The starting design is a 91-residue minibinder that lays two helices against a bacterial DinB family protein. Nothing here has been measured: every structure and outcome is a prediction.

Target: MSIAACRNTLDTLGKFFNRSLEAFDESDSGFAPFPGMFSVAQQVAHSAQTIDWFLVGAFDPKGMKEDWEDQELKVRAVTSLAKAKAWHDEAIQRVQEKLSNTSEADWMAPIAEKSIMGGAPRASIFETILDHAAHHRGSLAVYARCAGKTPVMPYM

Starting design: GREEWERYVQEVLPERAAERMADVITENNPSDFSRAELQDAIEVAYERLKARILEAIDAGEVDKEAVGEEAIELGLEALEERMEEIREEKR

Binder helix 1 runs past the target's Pro33, Phe34 and Met37 loop residues and alongside the helix bearing Arg145 and Cys146. Binder helix 2 meets the same loop, from Phe31 to Pro35, and reaches target Ser27 and Asp28. Each step mutates the best design so far, called the template, and is compared with it.

## Step 1: Position 35

Problem: What does Arg35Met do in helix 2?

Solution: Computed binding is about unchanged, so Arg35 stays. Arginine hydrogen-bonds to the target's Ser27 backbone, forms a salt bridge with Asp28 and leans on Phe31. Methionine keeps only Phe31 but adds Ala147, so nonpolar contact may offset the lost polar bonds.

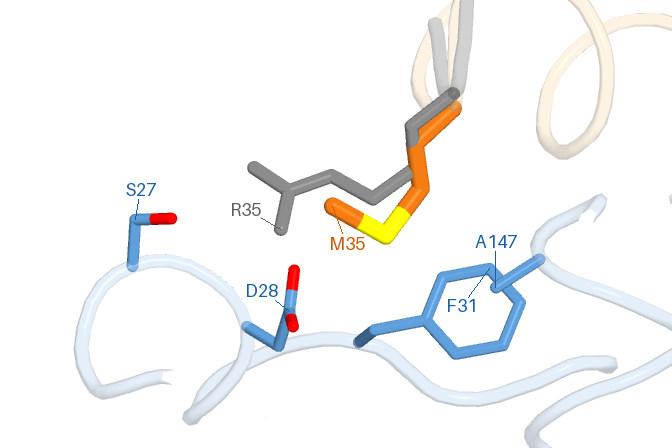
Arg35Met near Ser27, Asp28, Phe31 and Ala147, with the old side chain gray, the new one orange and target residues blue. The close-ups each come from a single predicted structure, whose polar contacts are dashed; the text follows the consensus of the predictions, so the two can differ.

## Step 2: Position 26

Problem: How does Thr26Asn fare in helix 1?

Solution: It brings a large predicted loss and is dropped. Threonine hydrogen-bonds to target Arg145. Asparagine could in principle do likewise, but the variant has no reliable bound structure to explain the result.

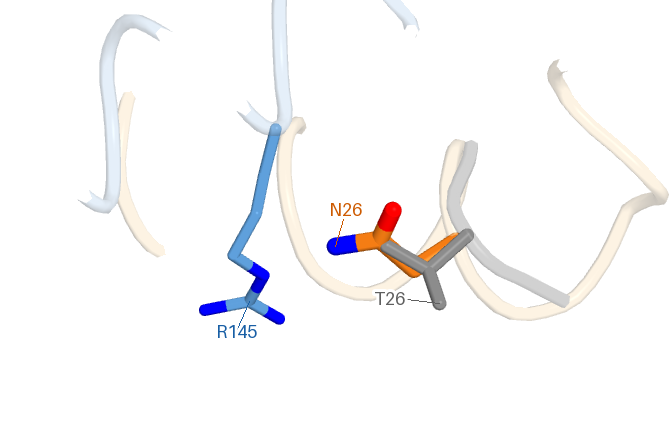
Thr26Asn beside target Arg145.

## Step 3: Position 22

Problem: What follows from Ala22Asp in helix 1?

Solution: The design is predicted to bind far more weakly, so alanine stays. It sits against target Arg145 and hydrogen-bonds to it through the backbone. Aspartate yields no dependable pose; despite its complementary charge, it may simply not fit.

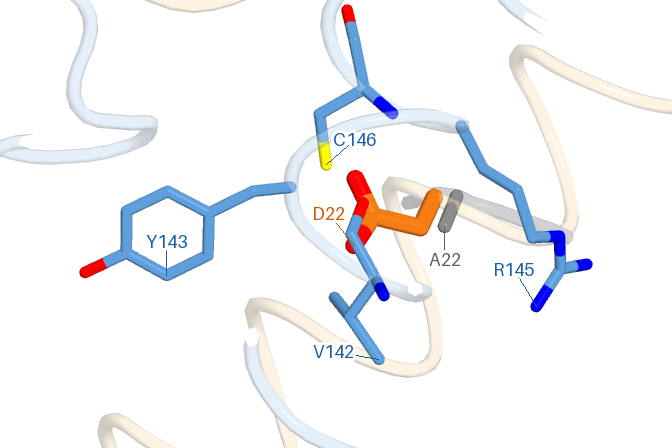
Ala22Asp laid onto the earlier pose, near target Val142, Arg145 and Cys146.

## Step 4: Position 38

Problem: Does Leu38Met matter in helix 2?

Solution: It is expected to hurt and is not kept. Leucine only grazes target Cys146, Ala147 and Gly148, while methionine leaves the binder's placement uncertain. Such light contacts do not explain the loss.

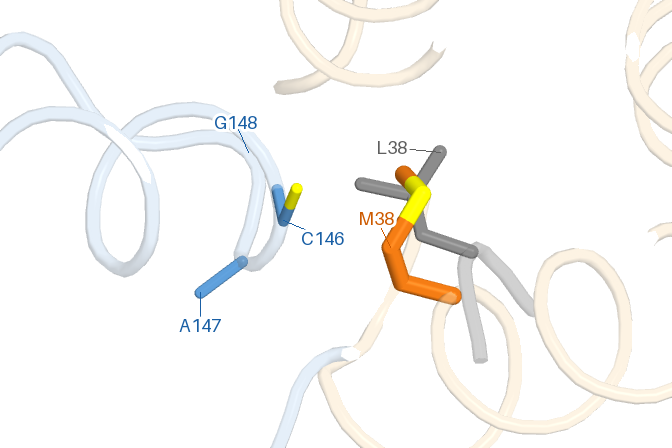
Leu38Met near target Cys146, Ala147 and Gly148.

## Step 5: Position 42

Problem: What comes of Ile42Leu in helix 2?

Solution: Computed binding goes up sharply, and Leu42 enters the template. Both side chains rest against target Phe34 and Cys146. With the same partners, the likely difference is shape: leucine branches farther from the backbone and is generally more comfortable in a helix.

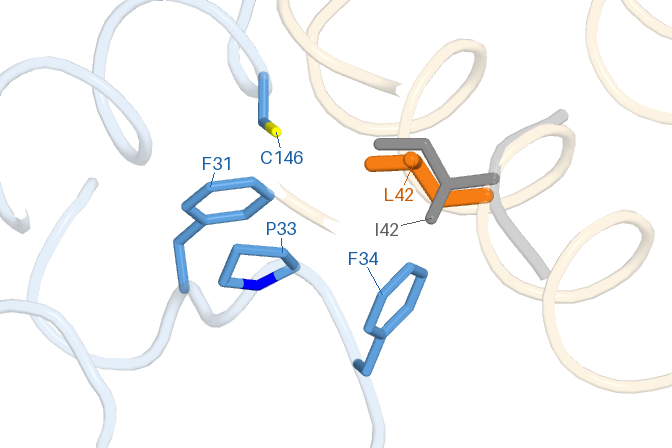
Ile42Leu among target Phe31, Pro33, Phe34 and Cys146.

## Step 6: Position 22

Problem: How does Ala22Trp compare with the template?

Solution: It is predicted to bind far worse and is discarded. Alanine's methyl group lies against target Arg145, whereas tryptophan gives no trustworthy pose. Together with the aspartate result, this suggests there is room for only a small side chain.

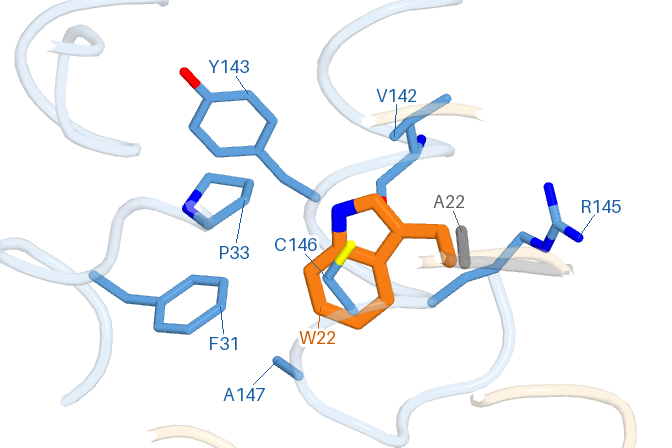
Ala22Trp laid onto the earlier pose, near target Val142, Arg145 and Cys146.

## Step 7: Position 23

Problem: What is the effect of Asp23Pro in helix 1?

Solution: Computed binding goes down, so Asp23 remains. Its salt bridge to target Arg145 vanishes, and proline, which can also distort a helix, finds no lasting partner. Binder Arg35 also ends up near the similarly positive target Lys149.

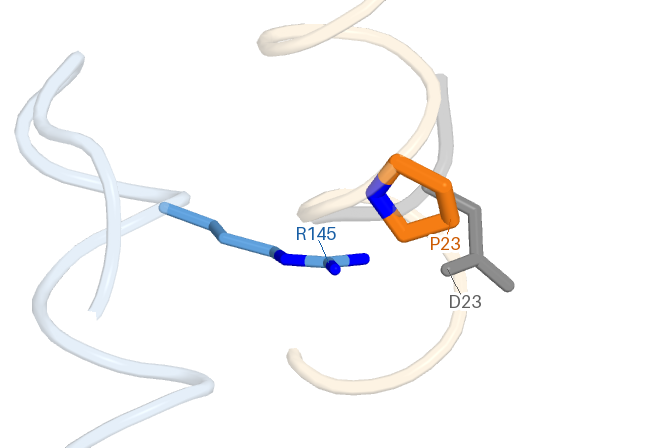
Asp23Pro beside target Arg145.

## Step 8: Positions 14 and 26

Problem: What do Pro14Ile and Thr26Asp do together in helix 1?

Solution: The pair is predicted to bind more tightly, and both join the template. Isoleucine keeps proline's contact with target Met37 and adds Phe34. Aspartate turns the hydrogen bond to target Arg145 into a salt bridge, while binder Pro30 slips off target Gly148. This step alone cannot divide the credit.

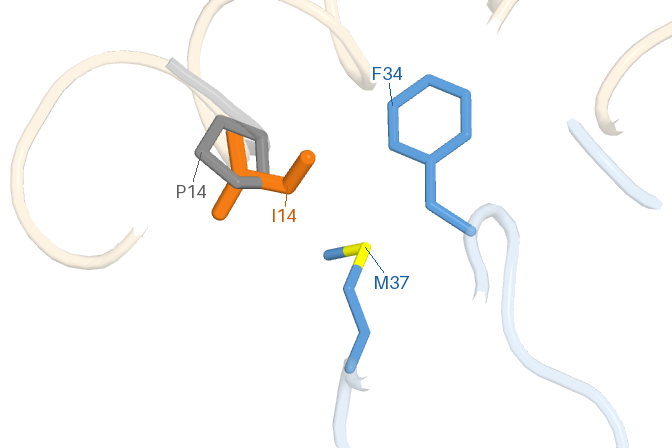
Pro14Ile near target Phe34 and Met37.

## Step 9: Position 15

Problem: How does Glu15Gln play out in helix 1?

Solution: Predicted binding holds level, and the template stands. Glutamate brushes target His135 and Ser139; glutamine brushes Met37 and Ser139. The charge probably matters little at such a peripheral position.

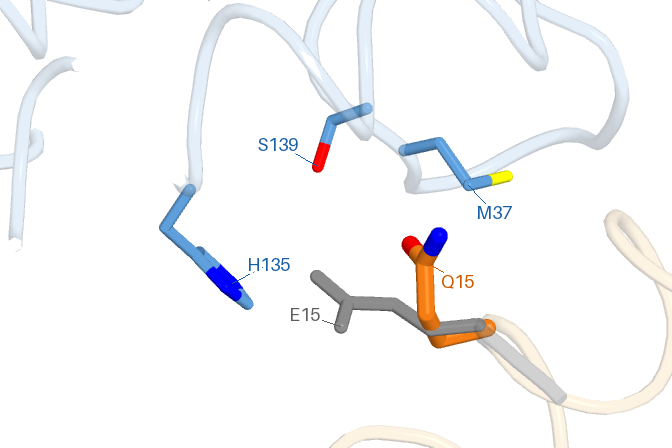
Glu15Gln near target Met37, His135 and Ser139.

## Step 10: Positions 35 and 38

Problem: What happens with Arg35Phe and Leu38Val in helix 2?

Solution: The predicted loss is large, and neither is kept. Phenylalanine retains target Phe31 and Ala147 but gives up the bonds to Ser27 and Asp28. Valine, like leucine, touches Ala147. Methionine shed those same bonds harmlessly in step 1, so the rigid ring or shorter valine may be responsible.

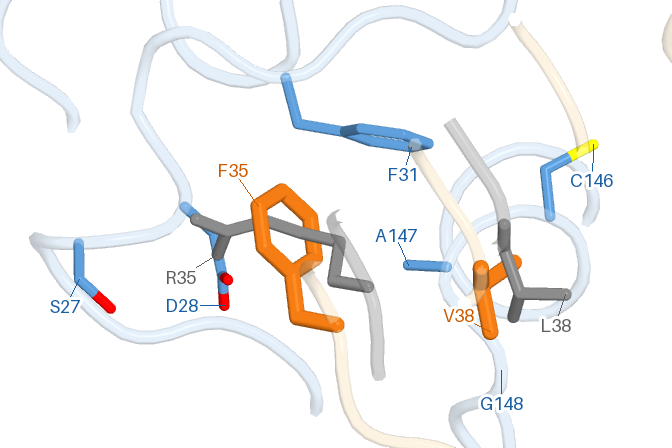
Arg35Phe and Leu38Val near target Ser27, Asp28, Phe31 and Ala147.

## Step 11: Position 18

Problem: What does Ala18Val do in helix 1?

Solution: It is expected to help, and Val18 is carried forward. Valine meets the same target residues as alanine, Pro33, Phe34 and Met37, probably filling the space more fully. Helix 2 adjusts too: Gln39 hydrogen-bonds to the target's Ala32 backbone, Glu43 reaches target Pro35, and Leu42 trades target Phe34 for Pro33.

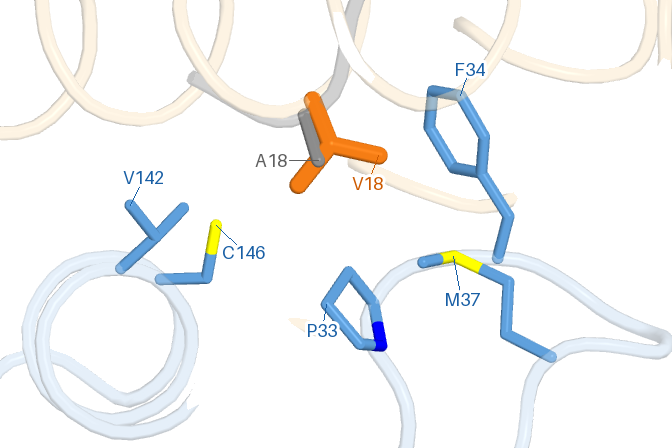
Ala18Val near target Pro33, Phe34 and Met37.

## Step 12: Positions 19 and 38

Problem: How do Glu19Asp in helix 1 and Leu38Gly in helix 2 fare?

Solution: Computed binding falls steeply, so both are dropped. Glutamate skims target Val142 and Arg145, aspartate only Val142. Glycine loses leucine's contact with target Ala147, while binder Arg35 leaves Ala147 and Glu43 leaves target Pro35. Glycine may loosen the helix, though neither mutation is tested alone.

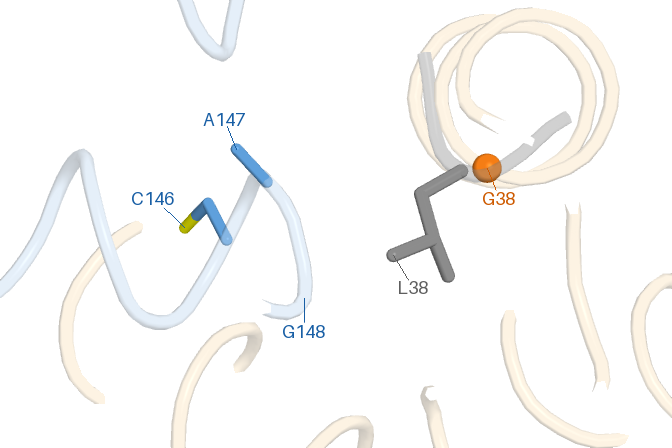
Leu38Gly near target Cys146, Ala147 and Gly148.

## Step 13: Position 25

Problem: What results from Ile25Phe in helix 1?

Solution: The variant is predicted to bind more weakly, and Ile25 stays. Phenylalanine still touches target Cys146, but binder Leu42 loses that contact, and Arg35 and Leu38 lose target Ala147. The ring seems to crowd out its neighbors.

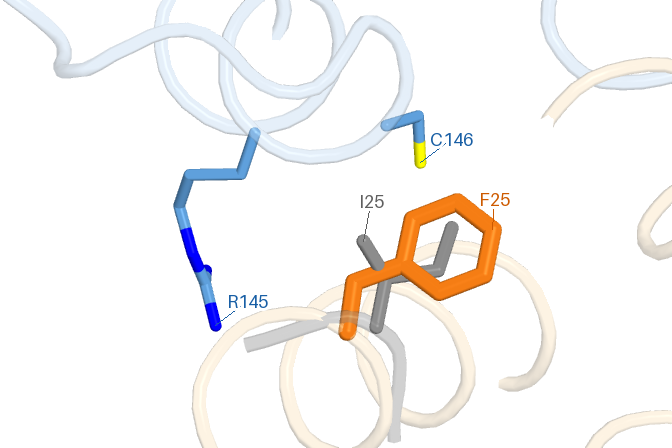
Ile25Phe near target Arg145 and Cys146.

## Step 14: Positions 30 and 42

Problem: What about Pro30Val in the connecting loop with Leu42Arg in helix 2?

Solution: They are expected to hurt badly and are set aside. Valine sits closer to target Gly148 than proline does. Arginine replaces leucine's nonpolar fit with contacts to target Phe31 and Pro33 and hydrogen bonds to the Pro33 and Cys146 backbones. Meanwhile, binder Arg35 loses target Ser27, Phe31 and Ala147 and nears Lys149. Burying a charge may be costly, but valine's share is unknown.

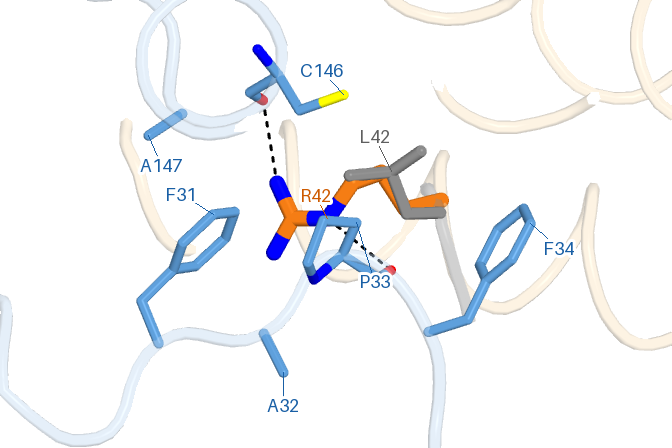
Leu42Arg among target Phe31, Pro33, Phe34 and Cys146.

## Step 15: Position 26

Problem: What does the reversal Asp26Thr show?

Solution: Computed binding scarcely moves, so Asp26 stays. The salt bridge to target Arg145 fades to a faint touch; binder Pro30 regains target Gly148, and Glu43 loses target Pro35. This bridge appears dispensable, pointing to Pro14Ile as the likelier source of step 8's predicted gain.

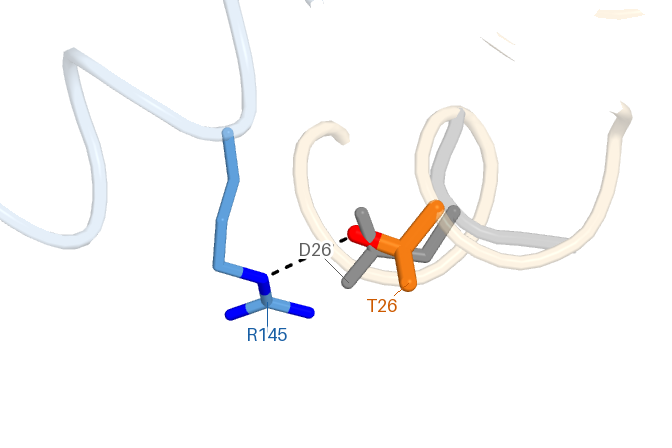
Asp26Thr beside target Arg145.

## Step 16: Position 23

Problem: How does Asp23Trp compare?

Solution: It is predicted to bind worse, and aspartate is retained. Tryptophan gives up the salt bridge to target Arg145 without finding a stable contact. Binder Ala22 and Asp26 also lose Arg145, and Glu43 loses target Pro35. As with proline, the missing charge pair is a plausible cause.

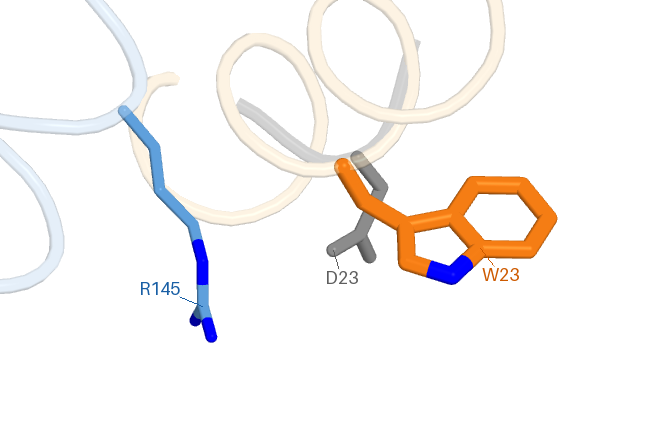
Asp23Trp beside target Arg145.

## Step 17: Positions 35 and 46

Problem: What do Arg35Tyr and Tyr46Met do in helix 2?

Solution: A large predicted loss leaves the template unchanged. Arg35 engages target Ser27, Asp28, Phe31 and Ala147, while Tyr46 covers target Phe34 and Pro35. The variant cannot be placed reliably, and either mutation could be responsible.

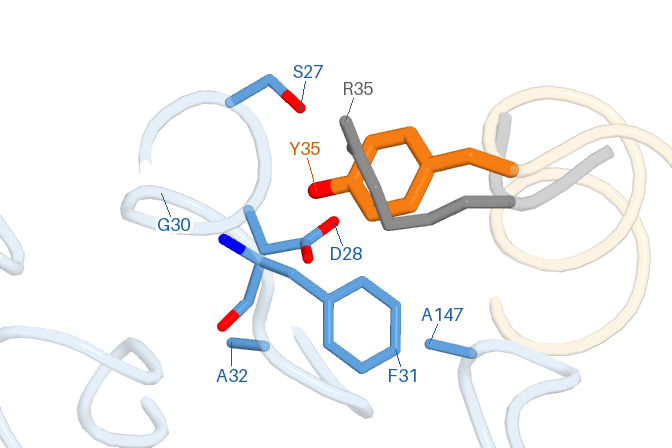
Arg35Tyr near target Ser27, Asp28, Phe31 and Ala147.

## What this target wants

The best design carries Pro14Ile, Ala18Val, Thr26Asp and Ile42Leu. Its interface is modelled with confidence, and it is predicted to bind far better than the start.

Final design: GREEWERYVQEVLIERAVERMADVIDENNPSDFSRAELQDALEVAYERLKARILEAIDAGEVDKEAVGEEAIELGLEALEERMEEIREEKR

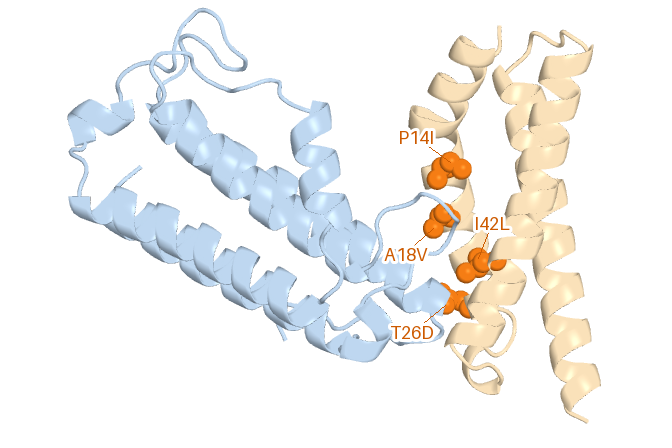
The final complex, with the target pale blue, the binder pale orange and side chains that differ from the start as orange spheres.

The predictions favor nonpolar side chains around the target's Pro33 to Met37 loop: binder Ile14 and Val18, alongside Ala17, Met21 and Tyr46. Beside target Cys146 and Ala147, they favor medium-sized aliphatic residues, namely Ile25, Leu38 and especially Leu42.

Facing target Arg145, they favor a small Ala22 and an acidic Asp23, with aspartate or threonine at binder position 26. Position 35 accepts flexible arginine or methionine, and position 15 glutamate or glutamine.

They disfavor larger residues at 22, removing the acid at 23, phenylalanine at 25, asparagine at 26 and methionine at 38. Aromatics at 35, smaller residues at 38 and arginine at 42 also look risky, though each appears only alongside another mutation.